Target, a HipA N-terminal subdomain 1 domain-containing protein from Marinobacter: MKALVKMNRIVAGTLRRQGSKVTFEYDKDYLTLGQPALSKSLPLRPEPYESEGLPAYFSGLVSEGWLKRVQSREQRIDSDDDFALLVHNGGDLPGAITIELLDLS

Starting binder, a nanobody: EVQLVESGGGVVQPGGSLRLSCAASGSLSTFAVLYWYRQAAGIERELIATITRGERANYVDSVKGRFTISRDNSENTMYLQMNSLRAEDTGLYYCAAIRKVRGRPVFYWGQGTLVTVSS

Folding the sequences together gives this model.
Amino acid sequence: MKALVKMNRIVAGTLRRQGSKVTFEYDKDYLTLGQPALSKSLPLRPEPYESEGLPAYFSGLVSEGWLKRVQSREQRIDSDDDFALLVHNGGDLPGAITIELLDLS
Amino acid sequence: EVQLVESGGGVVQPGGSLRLSCAASGSLSTFAVLYWYRQAAGIERELIATITRGERANYVDSVKGRFTISRDNSENTMYLQMNSLRAEDTGLYYCAAIRKVRGRPVFYWGQGTLVTVSS
Repeated sequence: MKALVKMNRIVAGTLRRQGSKVTFEYDKDYLTLGQPALSKSLPLRPEPYESEGLPAYFSGLVSEGWLKRVQSREQRIDSDDDFALLVHNGGDLPGAITIELLDLS
Repeated sequence: EVQLVESGGGVVQPGGSLRLSCAASGSLSTFAVLYWYRQAAGIERELIATITRGERANYVDSVKGRFTISRDNSENTMYLQMNSLRAEDTGLYYCAAIRKVRGRPVFYWGQGTLVTVSS
């Protein structure tokens, strides 16, 4: 599964999942803009960030409570699949960040 | 071509301090982000600190509160002030930088300066 991460409508990076591994990688052109990092936990660097499951910044963007239950049921996504819930609901996030699903595989 | 040259490495006791410098052969202000990386023996090079052109700094948790990154565009030099040094801080320290050249992102590396923290 692959998604674009945008900050203020500018592509900031790419979020990918393959198996249990999730990677986030800043867009190289985004790095040349000198914009603030998405999070203090994700300093501006060219190398990918790798983790088991979503990085904390992105995990915090996933809906909680009744809204998570509605999303899980309506979209037929496991309520424990935070990555899928995030990328399928990435257009509805508060603030300047959006996440656009590009590839389901 | 821009060159980055580190200096200020050396041997220091635990709890000690060092200040690293990274001199650029061109204008430092042309870089969007400046970096310090370190590499311990047998480990991949790791990012430790960043500073943007707007002087916003970020640190990895292992150095936060002990290290301070700064830049001086008039001297074409970036610094890393390292306080409360630990044995785990031993390694080769690299500066790096990114900018756009002819519309393409280009990443530059220094040669490294050795820091040894020994008890």

The site on the target combines helical residues (Lys28, Asp29 and Leu31 to Leu33) with loop residues (Gly34 to Pro36, Lys40 and Pro43 to Glu47). Each verdict on binding comes from assessing a predicted structure, so neither structures nor outcomes are measured. Numbering runs sequentially along each chain, without an antibody scheme. All swaps are in the binder, and each round builds on, and is compared with, the best design so far.

## Round 1

Ala32Phe/Arg56Leu/Asn58Leu changes CDR1 and CDR2 residues that touch target Thr32, Pro36 and Pro43, respectively. Predicted binding is far weaker. No reliable complex emerges; crowding at position 32 is possible, but no swap is isolated.

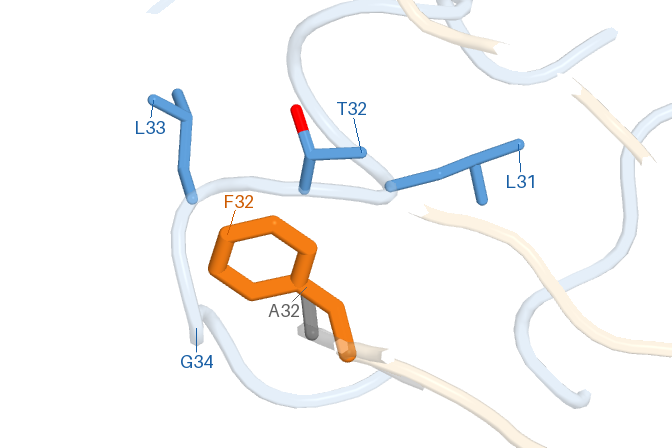
Ala32Phe, with the old side chain gray, the new one orange and target Leu31 to Gly34 blue. Dashes in these pictures mark polar contacts in a single prediction; the text counts only contacts that most of the models share.

## Round 2

Lys100Tyr replaces a CDR3 lysine that forms a salt bridge with target Asp29 and rests against Thr32. The variant ranks far worse and cannot be placed confidently. Tyrosine has no positive charge, so losing the bridge is the likely cause.

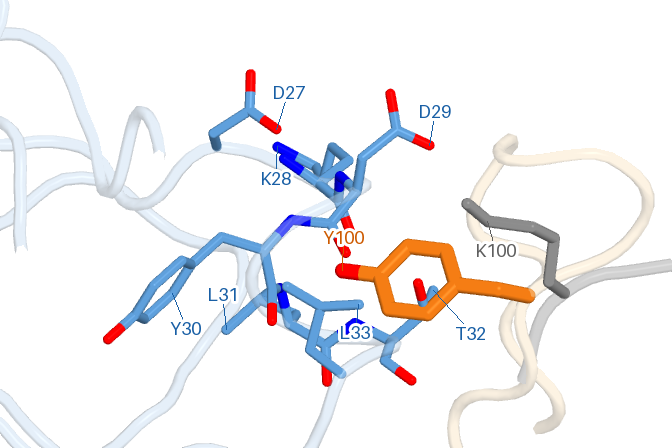
Lys100Tyr, overlaid on the earlier pose, beside target Asp27 to Leu33.

## Round 3

Ala32Asp/Asn58Ser/Phe107Glu alters the residues meeting target Thr32, Pro43 and Pro46. It underperforms badly in silico, with no dependable pose. Burying carboxylates where alanine and phenylalanine made nonpolar contacts may be costly.

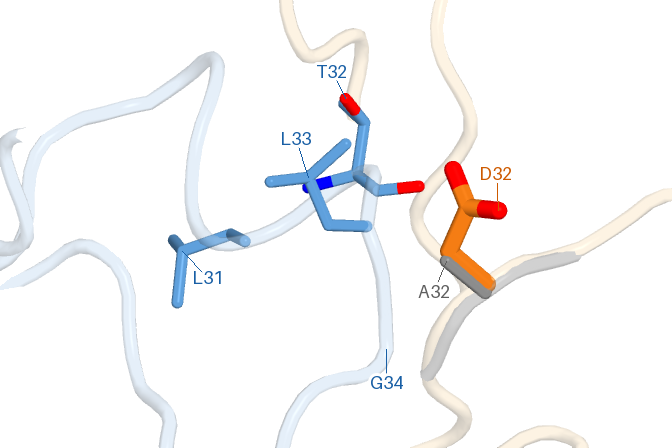
Ala32Asp, overlaid on the earlier pose, near target Leu31 to Gly34.

## Round 4

Tyr35Arg replaces a CDR1 tyrosine that hydrogen-bonds to the target's Leu44 backbone and lies against Leu44 and Pro46. This is expected to reduce affinity sharply. The docking becomes uncertain, plausibly because a flexible, charged chain cannot cover that nonpolar patch as a ring does.

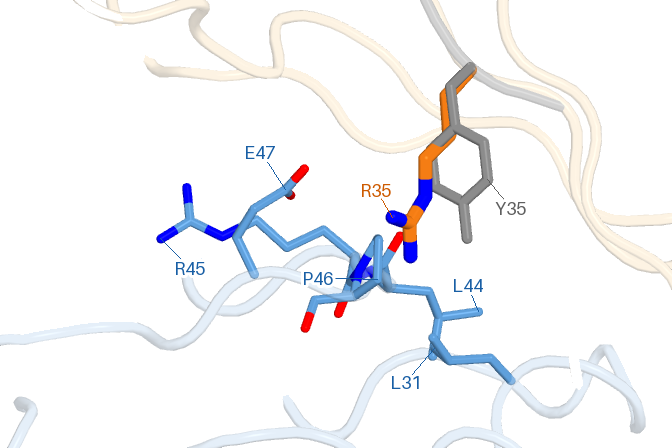
Tyr35Arg, overlaid on the earlier pose, with target Leu31 and Leu44 to Glu47.

## Round 5

Ala32Trp/Tyr35Pro/Lys100Tyr changes the partners of target Thr32, Leu44, Pro46 and Asp29. The design ranks far worse and has no trustworthy pose. Lys100Tyr does that alone, so little can be learned about the other swaps.

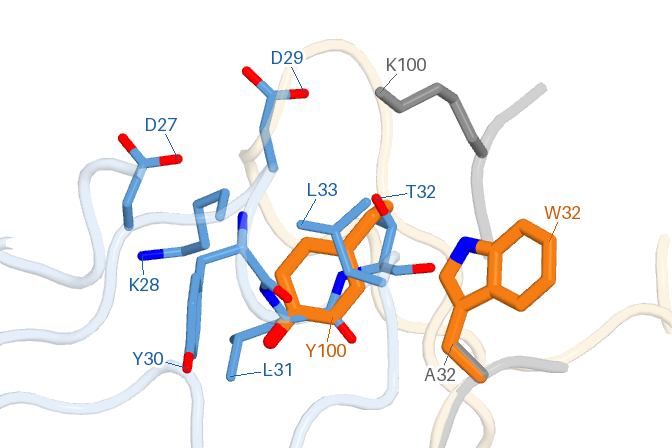
Ala32Trp and Lys100Tyr, overlaid on the earlier pose, along target Asp27 to Leu33.

## Round 6

Asn58Asp adds a negative charge where CDR2 touches target Pro43. Predicted binding is about the same, and Asn58 stays. The similarly shaped aspartate keeps the contact, which appears indifferent to this charge.

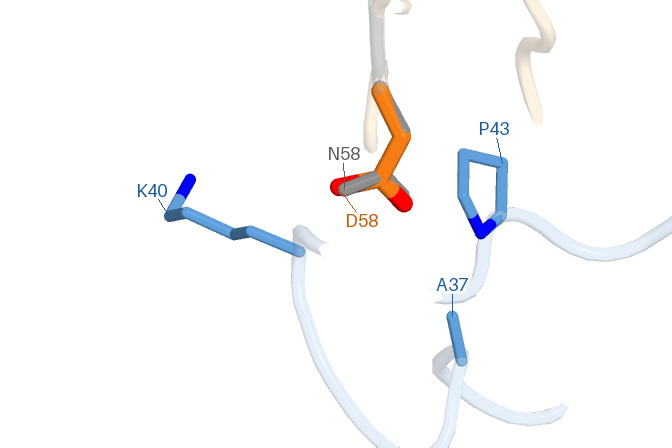
Asn58Asp with target Ala37, Lys40 and Pro43.

## Round 7

Arg99Tyr changes a CDR3 residue that only grazes target Thr32. The variant underperforms heavily in silico, leaving no reliable complex. So slight a contact does not explain the loss.

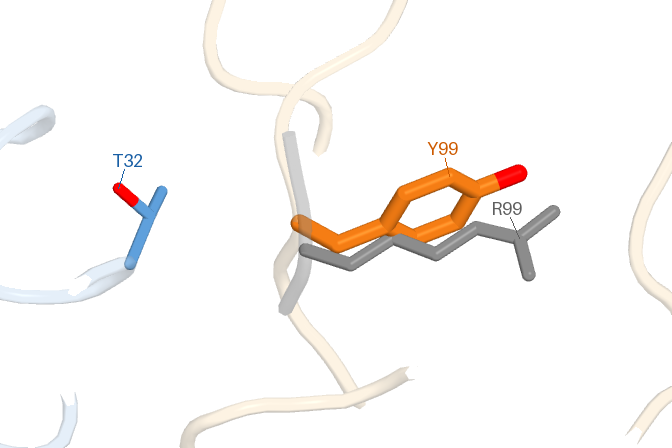
Arg99Tyr beside target Thr32.

## Round 8

Val33Asp/Tyr35Trp/Asn58Asp alters a CDR1 valine lightly touching target Leu31, Gly34 and Leu44, along with the residues on target Leu44, Pro46 and Pro43. It ranks worse, and its placement is uncertain. Since Asn58Asp is neutral alone, suspicion falls on one or both CDR1 swaps.

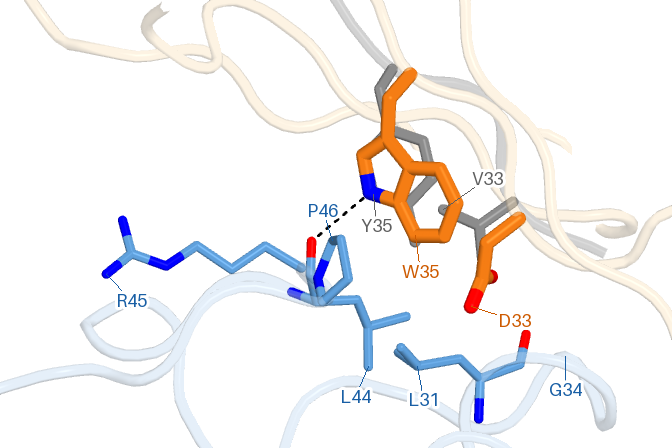
Tyr35Trp and Val33Asp with target Leu31, Gly34 and Leu44 to Pro46.

## Round 9

Asn58Asp/Lys100Leu/Pro105Met changes the contact with target Pro43, the bridge to Asp29, and a CDR3 proline against target Lys28, Asp29 and Thr32. Predicted binding is much weaker, with no convincing pose. Losing lysine's charge and proline's rigidity could both contribute.

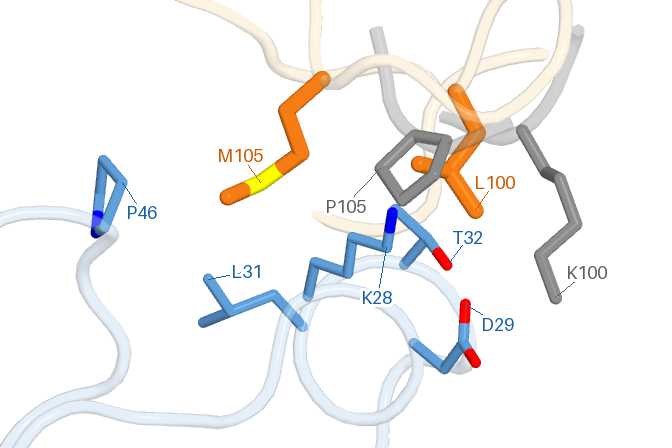
Pro105Met and Lys100Leu near target Lys28, Asp29 and Thr32.

## Round 10

Ala32Gly/Arg56Ile/Phe107Leu changes residues lying against target Thr32, Pro36 and Pro46. It outperforms the start in silico and becomes the best design so far, carrying all three swaps forward.

Ile56 and Leu107 keep their proline contacts, while Gly32 only brushes target Leu31 to Gly34. Binder Val33 now presses on target Leu31 and Leu44, and binder Thr52 on target Gly34. Smaller side chains may let the surfaces settle closer, though no single swap can take the credit.

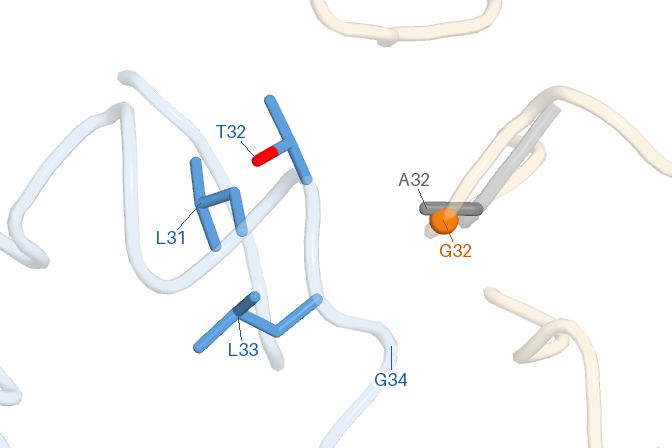
Ala32Gly beside target Leu31 to Gly34.

## Round 11

Tyr35His/Asn58Asp/Tyr59Arg alters the ring on target Leu44 and Pro46, the Pro43 contact, and a CDR2 tyrosine skimming target Lys40. It ranks far worse and gives no dependable complex. Histidine may be too small and polar for the patch, but Tyr59Arg could also be responsible.

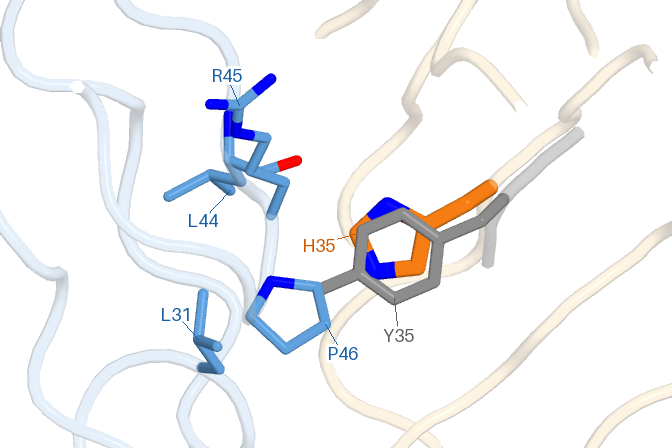
Tyr35His with target Leu31 and Leu44 to Pro46.

## Round 12

Pro105Arg replaces the proline resting on target Lys28 and Asp29. The swap is expected to reduce affinity greatly, and no firm pose remains. Arginine may loosen CDR3 or bring unwelcome bulk and positive charge near target Lys28.

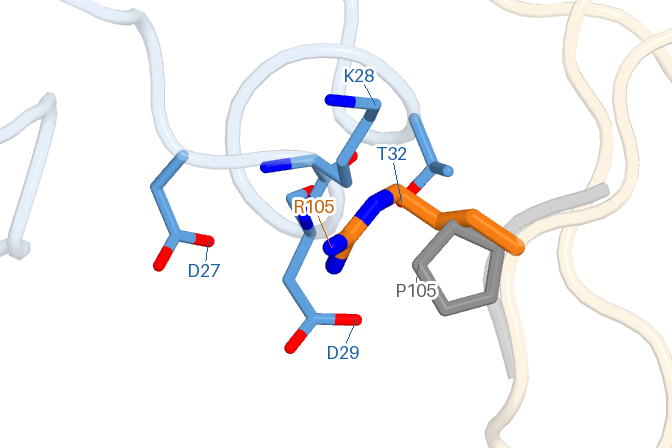
Pro105Arg, overlaid on the earlier pose, near target Lys28, Asp29 and Thr32.

## Round 13

Gly32Tyr/Ile56Tyr/Pro105Tyr introduces rings where the binder grazes target Leu31 to Gly34 and contacts Pro36, Lys28 and Asp29. Predicted binding is far weaker, with the docking unresolved. Added bulk or altered loop shape could prevent a close fit.

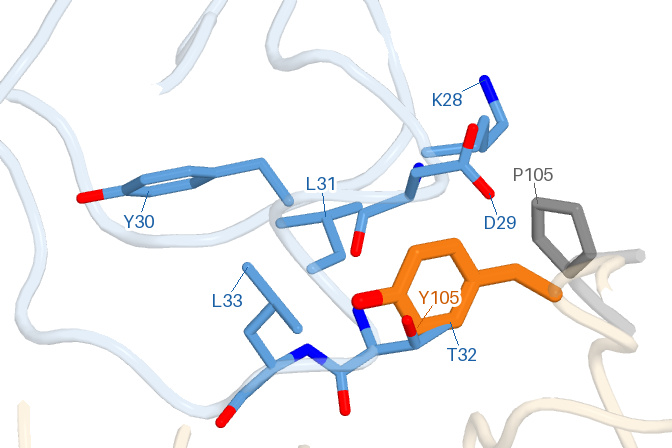
Pro105Tyr, overlaid on the earlier pose, along target Lys28 to Leu33.

## Round 14

Thr52His/Ile98Asp/Arg99Leu changes CDR2's contact with target Gly34, a CDR3 isoleucine on target Leu31 and Thr32, and the arginine grazing Thr32. The variant ranks far worse and lacks a credible pose. A charge against leucine is a plausible cause, although round 7 shows position 99 is sensitive too.

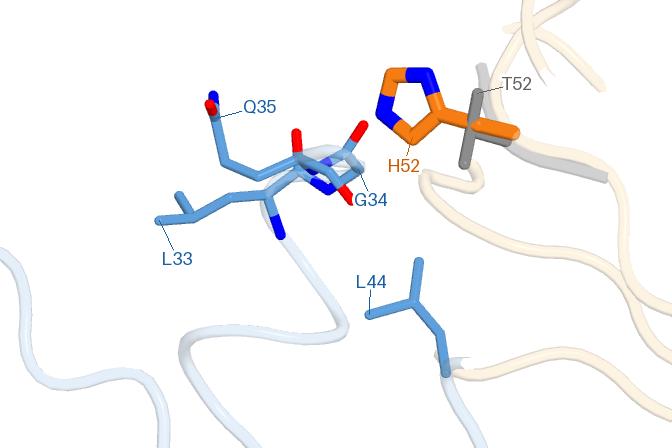
Thr52His, overlaid on the earlier pose, with target Leu33 to Gln35 and Leu44.

## Round 15

Lys100Leu/Arg104Lys/Leu107Tyr alters the CDR3 partners of target Asp29 and Pro46, plus an arginine with no consistent contact. It underperforms severely in silico and cannot be placed reliably. The missing salt bridge is again a likely contributor.

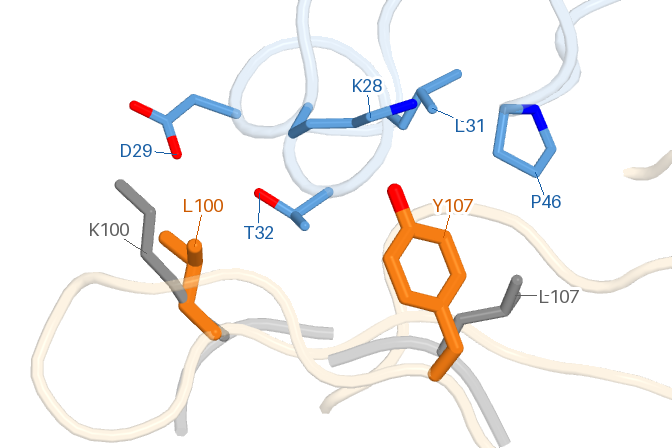
Lys100Leu and Leu107Tyr with target Asp29, Thr32 and Pro46.

## Round 16

Gly32Val/Thr52Gly/Ile98Tyr changes the glycine skimming the target helix, the threonine on target Gly34, and the isoleucine on Leu31 and Thr32. Predicted binding is much weaker, without a clear pose. Larger residues at 32 and 98 may crowd the helix, but the effects cannot be separated.

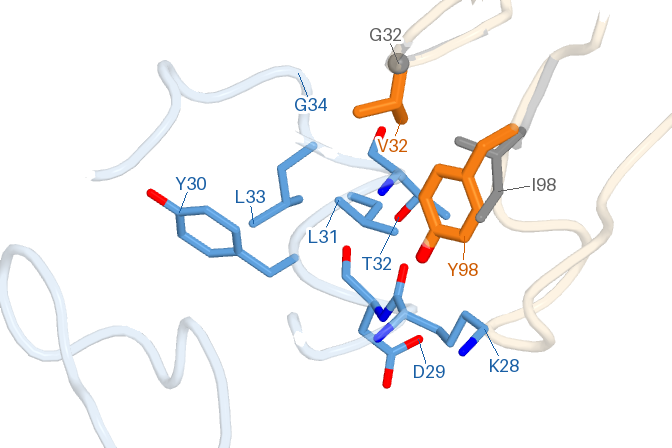
Ile98Tyr and Gly32Val, overlaid on the earlier pose, along target Lys28 to Gly34.

## Round 17

Tyr35Trp replaces the tyrosine that touches target Leu44 and Pro46 and bonds to the Leu44 backbone. This is expected to enhance affinity, and the variant becomes the best design so far.

Tryptophan keeps those interactions and also reaches target Leu31 and Arg45, while binder Ile98 gains contact with target Lys28. The indole probably suits the site because it still donates a hydrogen bond while spanning helix and loop. That points to Val33Asp as the liability in round 8, although the background differs.

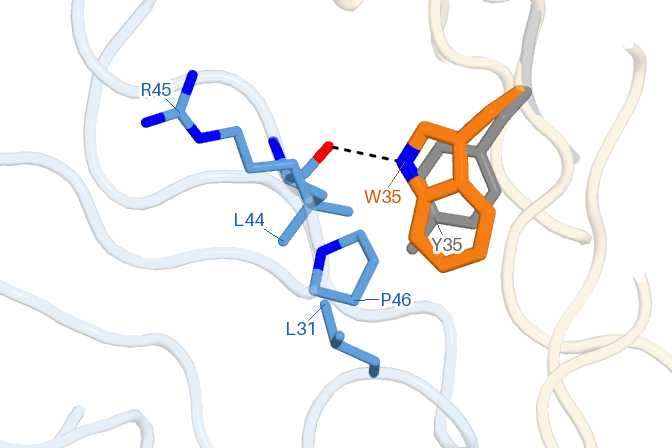
Tyr35Trp with target Leu31 and Leu44 to Pro46.

## Round 18

Asn58Ser shortens the side chain against target Pro43. The ranking is essentially unchanged, so Asn58 stays. Serine hardly reaches the proline, suggesting that this contact contributes little.

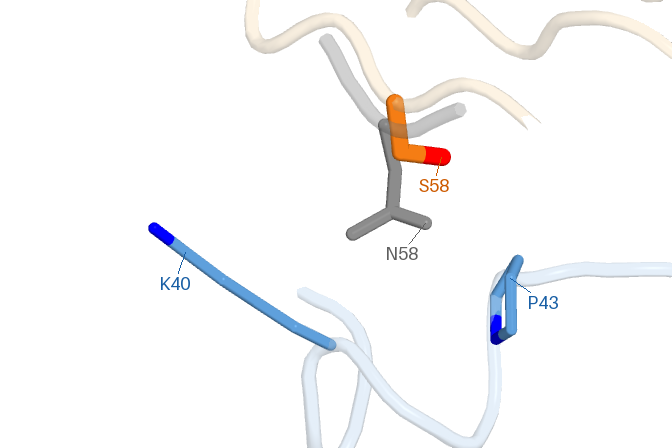
Asn58Ser beside target Lys40 and Pro43.

## Round 19

Thr30Ser/Trp35Tyr/Asn58Asp changes a CDR1 threonine with no lasting contact, the tryptophan across target Leu31 and Leu44 to Pro46, and the asparagine on Pro43. The design ranks worse and is set aside.

Binder Asp58 keeps its contact and forms a salt bridge with target Lys40, to which binder Ala57 adds a backbone hydrogen bond. However, Tyr35 loses target Leu31 and Arg45, and binder Leu107 loses target Pro46. Given round 17, the smaller ring probably costs more than the polar contacts return.

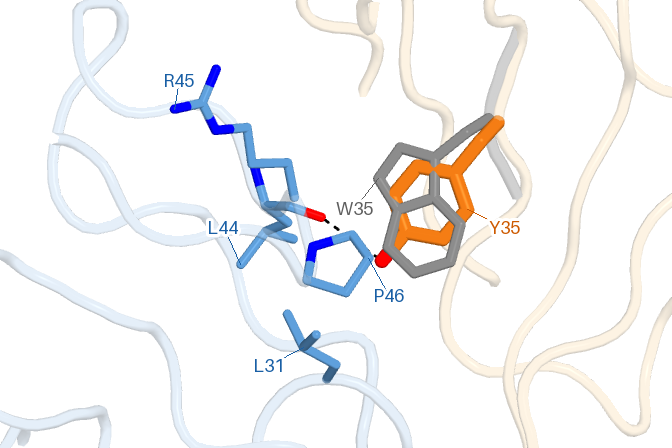
Trp35Tyr with target Leu31 and Leu44 to Pro46.

## The resulting design

The overall best comes from round 17 and carries Ala32Gly/Tyr35Trp/Arg56Ile/Phe107Leu. It ranks far better than the start, although its interface is predicted with only moderate confidence.

Final sequence: EVQLVESGGGVVQPGGSLRLSCAASGSLSTFGVLWWYRQAAGIERELIATITRGEIANYVDSVKGRFTISRDNSENTMYLQMNSLRAEDTGLYYCAAIRKVRGRPVLYWGQGTLVTVSS

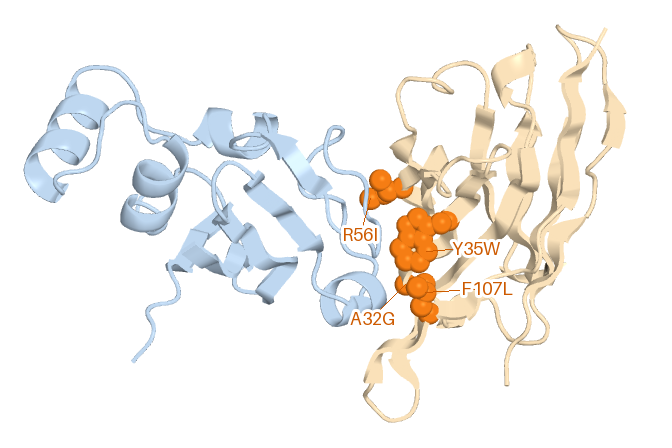
The final complex, with the target pale blue, the binder pale orange and side chains that differ from the start as orange spheres.

## What the target wants

The predictions favor a large aromatic hydrogen-bond donor at binder position 35, where tryptophan is the only improvement isolated by a single swap. Around it they favor moderate aliphatic side chains: Val33 on target Leu31 and Leu44, Ile98 on the target helix, and Leu107 on target Pro46. Gly32, Ile56 and Leu107 are supported only as a group.

Along the helix, they favor keeping positively charged Lys100 opposite target Asp29 and compact, rigid Pro105 against target Lys28 and Asp29. Binder Arg99 also seems worth keeping, for unclear reasons. In the final model, binder Tyr37 hydrogen-bonds to target Glu47, binder Arg53 bonds to the target's Thr32 backbone, and binder Leu47 touches target Arg45, but no swap tests them.

Position 58 tolerates asparagine, aspartate or serine. The predictions argue against removing the charge at 100 or placing arginine at 35 or 105. Less certainly, because those swaps come in combinations, they also disfavor bulk at 32 and acidic residues at 32, 33, 98 or 107.